A phenylalanine on a loop of the target, a DHHA1 domain-containing protein from Rickettsieae, lay against the sheet of a 79-residue minibinder. Beside it, the binder's third strand paired with a target strand, and the binder's helix reached over the neighboring surface. All structures here were predicted, and every verdict on binding was computed from their interfaces rather than measured.

Target sequence: MSERSVHEVREHANAPKFCGANSSNHLSIQFIYKLVHNLDTKVLRLSAQRIVDKSDNLVIVYIGMPDLQGKLSITIAVSKEISNKVHAGNLAKEVSVFLGGSGGGGQANIAQAGGTDVSKVGKLQDMIRELLSKF

Starting binder sequence: MKIKLYARYSKDEETGIYEFDFALVKDGKTIAPQIVLSKDKESLVKQAKQFLKLKGIKDVEDLFVLQKNGEYKKIKLNQ

Folding the sequences together gives this model.
Amino acid sequence: MSERSVHEVREHANAPKFCGANSSNHLSIQFIYKLVHNLDTKVLRLSAQRIVDKSDNLVIVYIGMPDLQGKLSITIAVSKEISNKVHAGNLAKEVSVFLGGSGGGGQANIAQAGGTDVSKVGKLQDMIRELLSKF
Amino acid sequence: MKIKLYARYSKDEETGIYEFDFALVKDGKTIAPQIVLSKDKESLVKQAKQFLKLKGIKDVEDLFVLQKNGEYKKIKLNQ
Repeated sequence: MSERSVHEVREHANAPKFCGANSSNHLSIQFIYKLVHNLDTKVLRLSAQRIVDKSDNLVIVYIGMPDLQGKLSITIAVSKEISNKVHAGNLAKEVSVFLGGSGGGGQANIAQAGGTDVSKVGKLQDMIRELLSKF
Repeated sequence: MKIKLYARYSKDEETGIYEFDFALVKDGKTIAPQIVLSKDKESLVKQAKQFLKLKGIKDVEDLFVLQKNGEYKKIKLNQ
């Protein structure tokens, strides 16, 4: 009660629309894009793979952000039904190069890669959306 | 000056993973939502600052966090 009265601000009447992963609003292929903090890449891979296995037209991209110095991690999962059209390994390679990495690879349905250029992450979602719009 | 940063979060009880849902609002319209997955809720403010940095937004000093009662709590970002 007292906490609310101290911190409440009159100007919050215009509540935001929290749309989650607002990634697939004009694509035929559904696209989930999330940044990730402090999670193991093995956990990301298993989680993404489980989620895409429940869909026939889904692409998941998780970007692991560095805490201190370092490397971005890239995890891409693609539903089996579209993986011959949208190849996770090829997409991971393109994302890795965009983020200053050496490229990557993987299978058609699951791939992991690295990157180094955190400054480009703010533009990455749109870049991937553009790539996906070609399918 | 007219840009405000909002957040809400939830925890997946099976995995223990937090999902931070950020939204930038300009003139009453949401212009840049972002989801961040995190192992711990204590990083919320840190991740809000990182989100602003990724979007090149320099003049937002407050984070409005949705509380369980449906109201927003204002937190200073100290930036």

Each trial made one mutation in the baseline, the best binder up to that point.

Trial 1 made Gln34→Asp in the binder's third strand, where glutamine had rested against the target's Leu35. By the model, the variant was far less likely to bind. It had no reliable placement on the target, so its contacts could not be read. Aspartate is short, charged and poorly suited to strands, and may have unsettled the pairing.

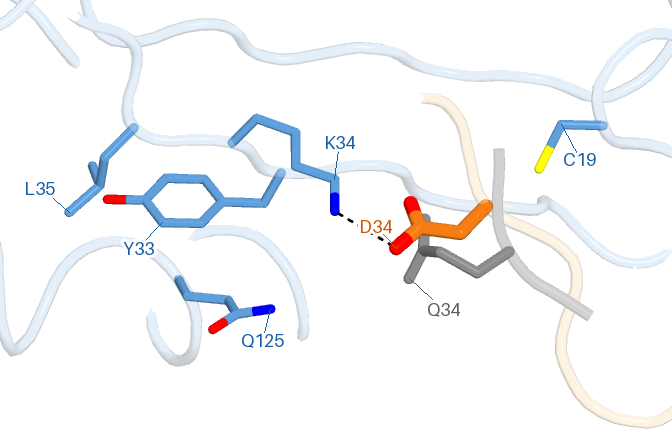
Gln34→Asp, with the old side chain in gray, the new one in orange and target residues, including Tyr33, Lys34 and Leu35, in blue. These views use one predicted model apiece and draw its polar contacts as dashes; the text goes by what most predictions agree on, which may be fewer bonds.

Ser43→Pro, in trial 2, replaced a helix residue that only grazed the target's His37. The model judged this binder less likely to bind. Proline made no lasting contact, binder Ser38 left target His37, and binder Lys46 lost its salt bridge to target Asp67. Proline's rigid backbone may have shifted the helix and its surroundings.

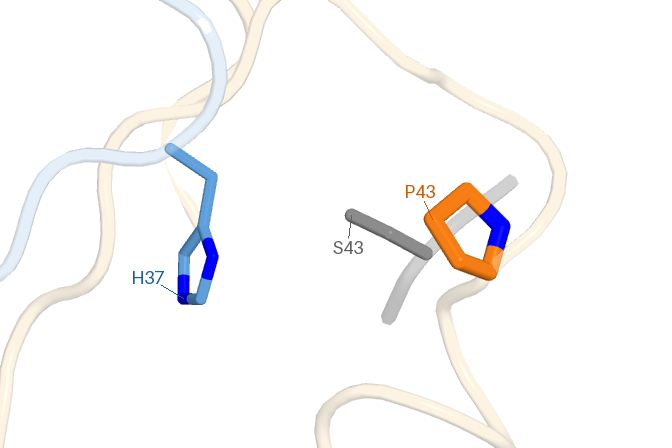
Ser43→Pro beside the target's His37.

In trial 3, Ile17→Phe enlarged a second-strand side chain that touched the target's Leu39. The predicted chance of binding stayed about the same. The ring reached target Val43 as well as Leu39, and binder Glu14 gained a salt bridge to target Lys54, but the added contacts brought no evident benefit.

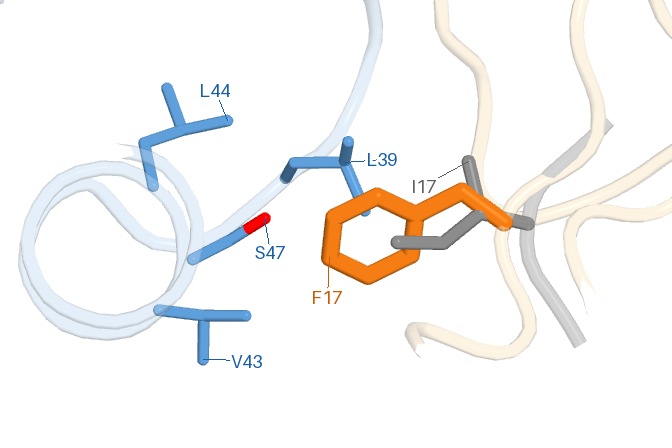
Ile17→Phe near the target's Leu39, Val43, Leu44 and Ser47.

Trial 4 introduced Leu37→Phe in the third strand. The leucine had nestled among the target's Lys34, Val36 and Tyr62, while its backbone hydrogen-bonded to those of target Leu35 and His37. Binding became far less likely in the model, which found no dependable arrangement for the complex. The ring was probably too bulky to fit while the strands stayed paired.

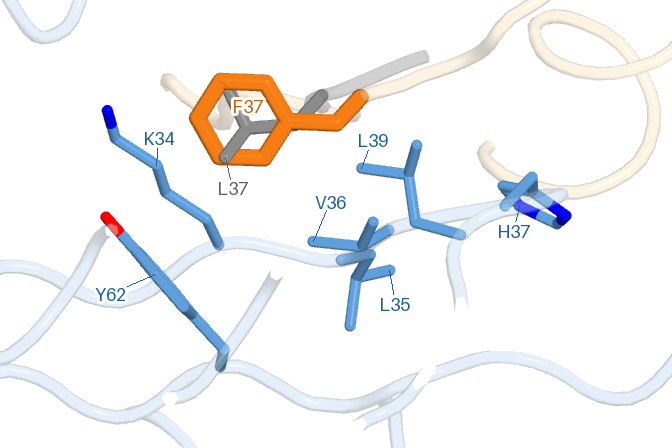
Leu37→Phe among the target's Lys34, Val36, His37 and Tyr62.

Glu71→Gln, in trial 5, removed a charge from a fifth-strand position with no regular hold on the target. The model rated the variant about as likely to bind as the baseline. Glutamine found no steady partner either, suggesting that this charge mattered little.

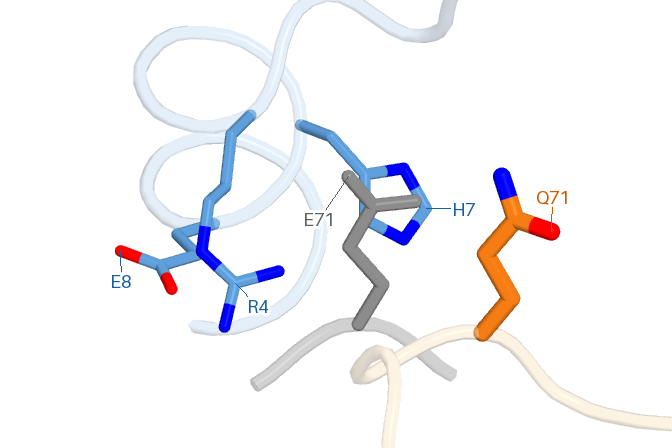
Glu71→Gln with the target's Arg4, His7 and Glu8.

Trial 6 made Leu54→Asp in the helix, where leucine had lain against the target's Met65 and Val121. This binder was far less likely to bind, by the model, and could not be positioned with confidence. A likely cause was the cost of pressing a carboxylate, stripped of water, against a hydrophobic patch.

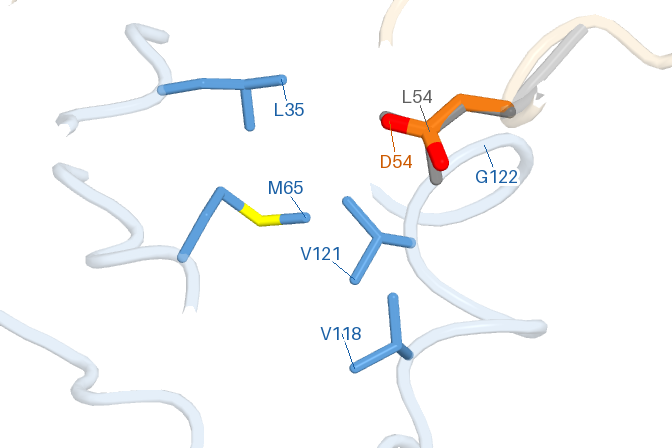
Leu54→Asp, laid onto the earlier design's pose, near the target's Leu35, Met65, Val118 and Val121.

Trial 7 returned to the binder's unengaged fifth-strand glutamate with Glu71→His. The modelled likelihood of binding hardly moved. Histidine just brushed the target's Glu8, and binder Ser38 lost touch with target His37; neither change appeared to count for much.

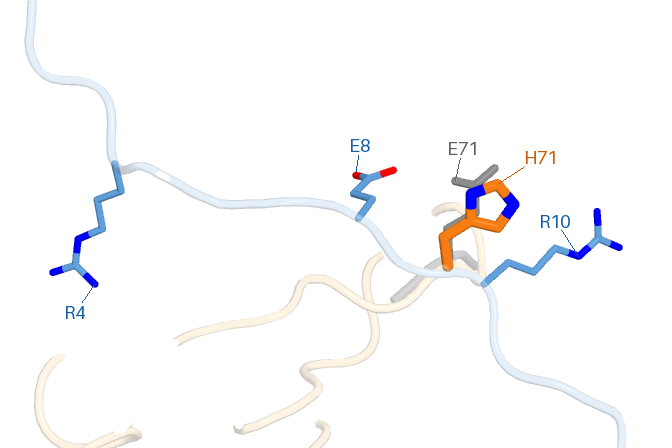
Glu71→His near the target's Arg4, Glu8 and Arg10.

In trial 8, Arg8→Leu altered a first-strand residue that leaned on the target's loop phenylalanine, Phe18. Binding was predicted to be about as likely as before. Leucine met the same ring, so the arginine had probably contributed its hydrocarbon stem more than its charge.

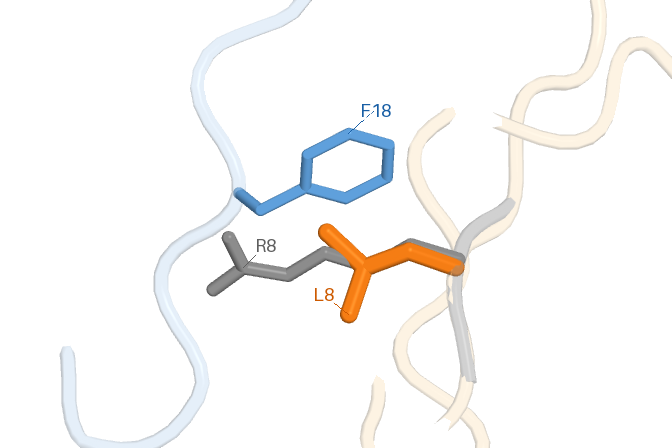
Arg8→Leu beside the target's Phe18.

Phe64→Ile, in trial 9, changed a fourth-strand residue that had no persistent contact with the target. The model saw little difference in the chance of binding. Isoleucine also stayed out of the interface, and the fold apparently accepted either hydrophobic residue.

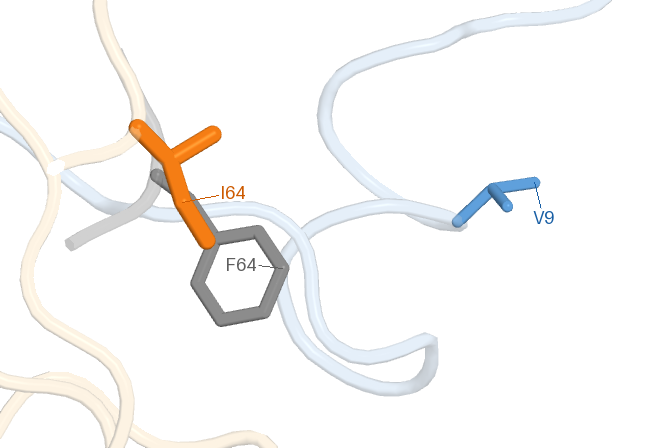
Phe64→Ile with the target's Val9.

Trial 10 placed Val36→Met in the third strand, where valine had touched the target's Leu35. The result was less likely to bind, according to the model. Methionine still met Leu35, and binder Asp21 gained a hydrogen bond to the backbone of target Cys19, but binder Ser38 came away from target His37. The branched valine may have held the strand in shape better than flexible methionine.

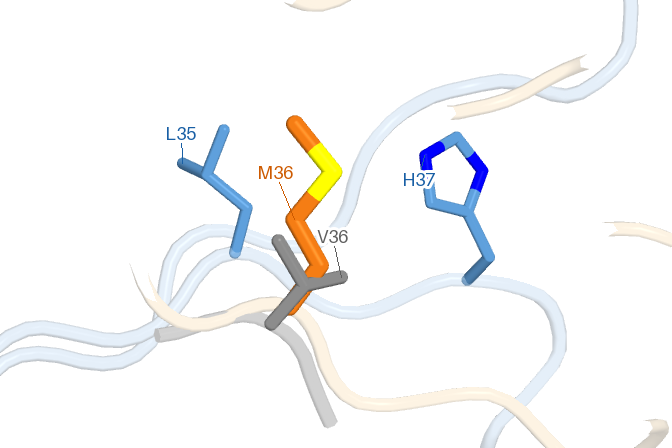
Val36→Met beside the target's Leu35 and His37.

In trial 11, Glu71→Leu put a hydrophobic side chain where glutamate had lacked a steady target partner. The computed prospect of binding was essentially unchanged. Leucine settled against the target's His7, a contact perhaps too peripheral to matter.

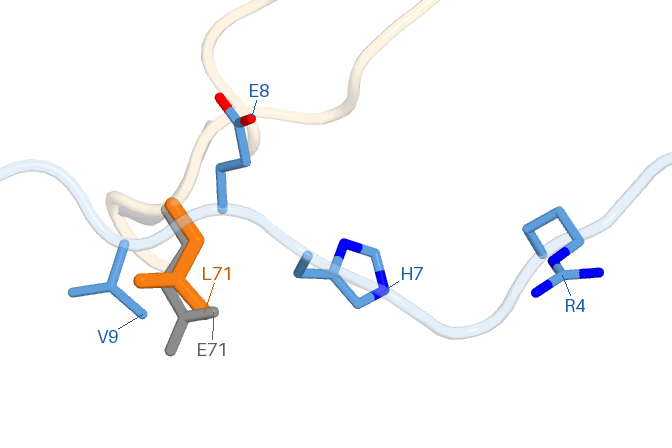
Glu71→Leu near the target's Arg4, His7, Glu8 and Val9.

Lys74→Leu, in trial 12, replaced another fifth-strand residue without a stable target contact. By the model, binding was neither clearly more nor less likely. Leucine skimmed the target's Ser5, probably burying little surface, and binder Asp21 bonded to the backbone of target Cys19.

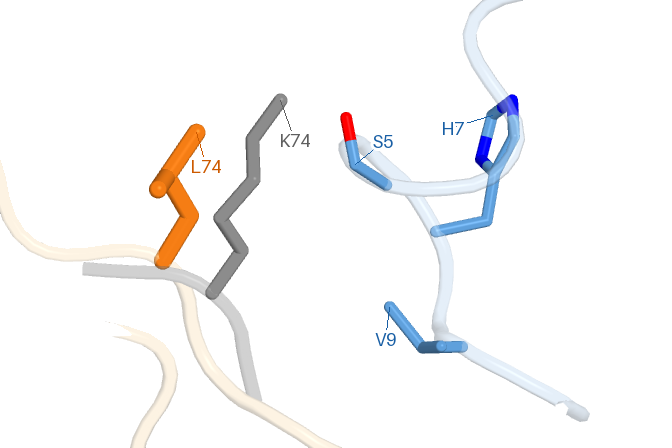
Lys74→Leu near the target's Ser5, His7 and Val9.

Trial 13 tried an aromatic ring in place of the free glutamate, Glu71→Tyr. The variant came out about level with the baseline in predicted likelihood of binding. Tyrosine lay against target Arg10 and binder Asp21 bonded to the backbone of target Cys19, while binder Ile35 parted from target Gly20. These shifts seemed either minor or offsetting.

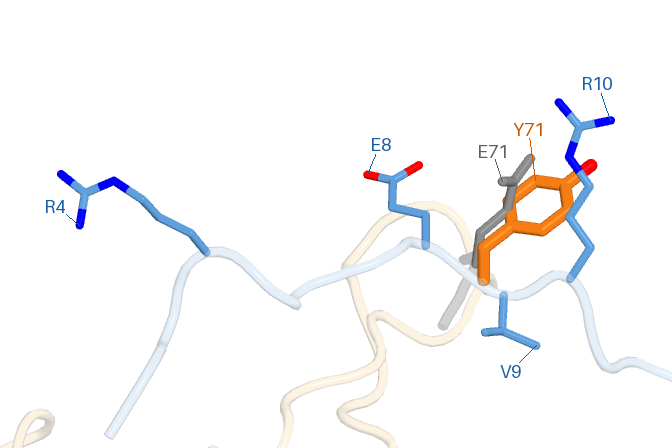
Glu71→Tyr near the target's Arg4, Glu8, Val9 and Arg10.

Trial 14 replaced the same unpartnered residue with a larger ring, Glu71→Trp. The model found it about equally likely to bind. Tryptophan touched the target's Glu8 and Val9, with the same changes elsewhere as tyrosine. The similar outcomes of all these substitutions suggested that position 71 had little to gain from the target's N-terminal stretch. The starting design remained the baseline.

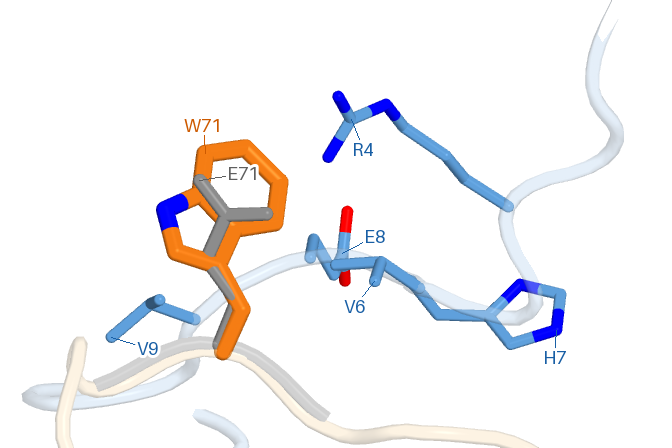
Glu71→Trp near the target's His7, Glu8 and Val9.

In trial 15, Pro33→Asn changed a third-strand residue that sat against the target's Cys19. The model rated this binder more likely to bind, and it became the baseline. Asparagine kept that contact and hydrogen-bonded to the backbone of target Lys17. Binder Asp21 bonded to the backbone of target Cys19, while binder Ile35 and Lys39 left target Gly20 and Asn38, respectively. The Asp21 bond had appeared before without benefit, so the new link to Lys17 was the likelier explanation.

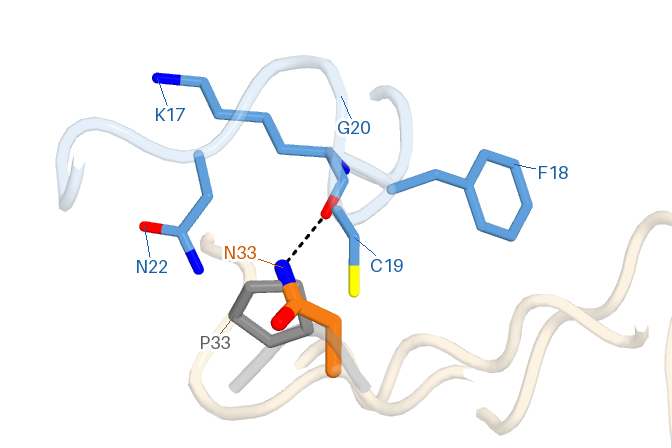
Pro33→Asn beside the target's Lys17, Phe18 and Cys19.

Tyr6→Phe, in trial 16, removed the hydroxyl from a first-strand ring that covered the target's Pro16 and Phe18. Binding became more likely by the model, and the mutation was carried forward with Asn33. Phenylalanine kept the same partners, while binder Lys39 moved from target Leu39 to Asn38. A wholly nonpolar ring may have suited this patch better, although the contacts alone did not explain the gain.

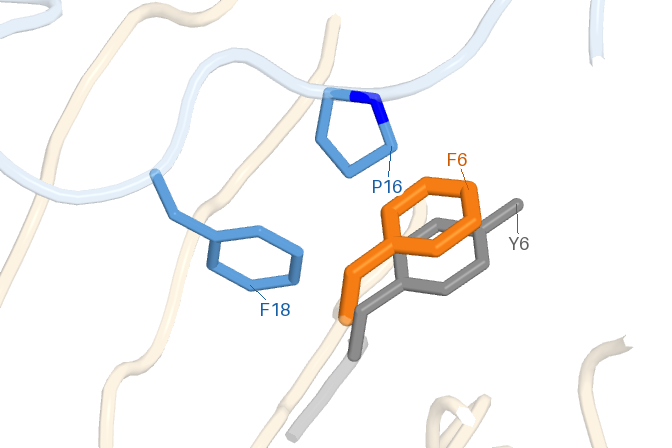
Tyr6→Phe against the target's Pro16 and Phe18.

Trial 17 made Ile35→Pro in the third strand. Isoleucine had touched the target's Cys19 and Lys34 and shared a backbone hydrogen bond with target Leu35. The variant was predicted to be more likely to bind and replaced the baseline. Proline gave up Cys19 but kept Lys34 and the backbone bond, presumably through its carbonyl, since it has no amide hydrogen.

Elsewhere, binder Lys39 gained a backbone bond with target His37, binder Glu19 closed against target Lys34, and binder Gln50 reached target Met65. Bonds from binder Asp21 and Lys55 to the backbones of target Cys19 and Gly122 disappeared. Proline often disrupts strands, but here it may have fixed a shape that let the pairing run further.

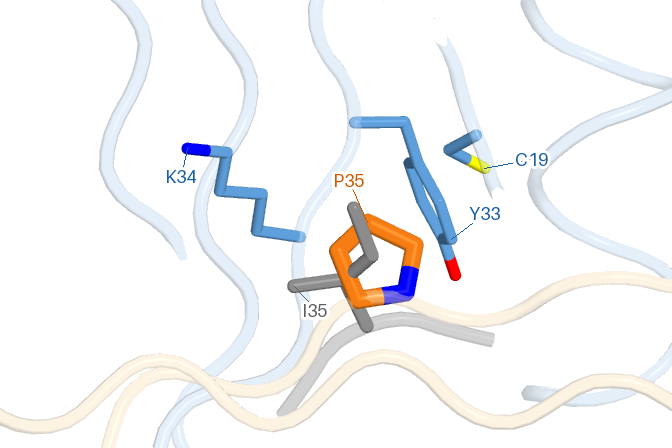
Ile35→Pro near the target's Cys19, Tyr33 and Lys34.

In trial 18, Asp59→Gly removed a loop side chain that stood clear of the target. The modelled chance of binding held about steady, and the mutation was not kept. Glycine was likewise out of reach, and although binder Pro35 picked up target Cys19, that seemed to add little.

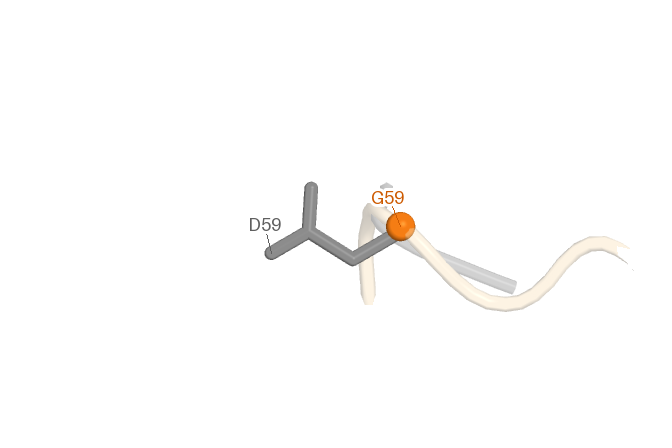
Asp59→Gly, with no target residue close enough to be drawn.

Trial 19 made Lys39→Tyr in the loop after the third strand. Lysine had contacted the target's Asn38 and Leu39, and its backbone had bonded to that of target His37. By the model this variant was less likely to bind, so the baseline stood. Tyrosine retained only Leu39, suggesting that its bulk pulled the end of the paired segment away from the target.

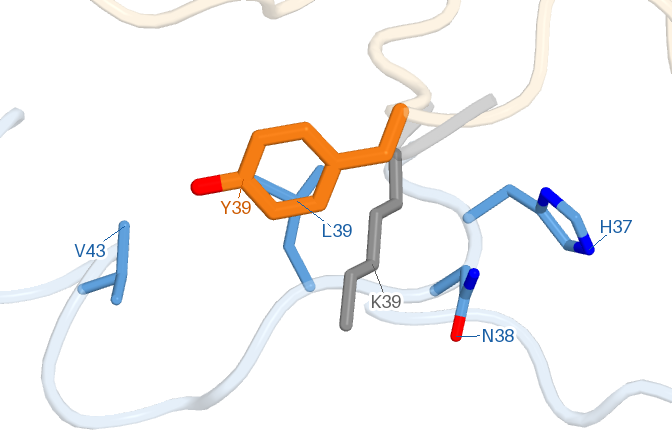
Lys39→Tyr near the target's His37, Asn38, Leu39 and Val43.

The best design overall came from trial 17 and carried Tyr6→Phe + Pro33→Asn + Ile35→Pro. The model judged it far more likely to bind than the starting design and predicted its interface with confidence.

Final binder sequence: MKIKLFARYSKDEETGIYEFDFALVKDGKTIANQPVLSKDKESLVKQAKQFLKLKGIKDVEDLFVLQKNGEYKKIKLNQ

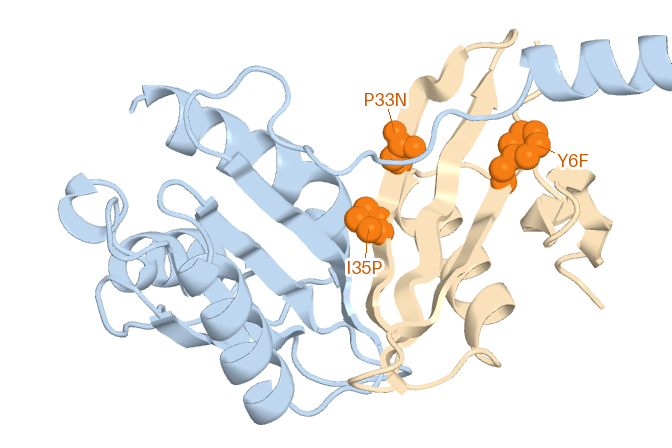
The final complex, with the target in pale blue, the binder in pale orange and the side chains that differ from the start as orange spheres.

The predictions favored a binder whose third strand paired closely with the target from Leu35 to His37, through the backbones of binder Pro35, Leu37 and the adjoining Lys39. Along this binder segment they preferred glutamine to aspartate at 34, proline to isoleucine at 35, compact valine to methionine at 36, and leucine and lysine to aromatic rings at 37 and 39. At the target's Pro16 to Cys19 loop, they favored a nonpolar ring at binder position 6 and an asparagine at 33 able to bond to the target backbone, while either arginine or leucine served at 8.

On the binder's helix, the predictions favored hydrophobic Leu54 facing target Met65 and Val121. The salt bridges from binder Glu19 and Lys46 to target Lys34 and Asp67 were present in the final design but never tested directly. Extra contacts from binder positions 17, 71 and 74 earned no clear gain. The changes to avoid, by the model, were aspartate at 34 or 54, proline at 43, and larger side chains at 36, 37 or 39.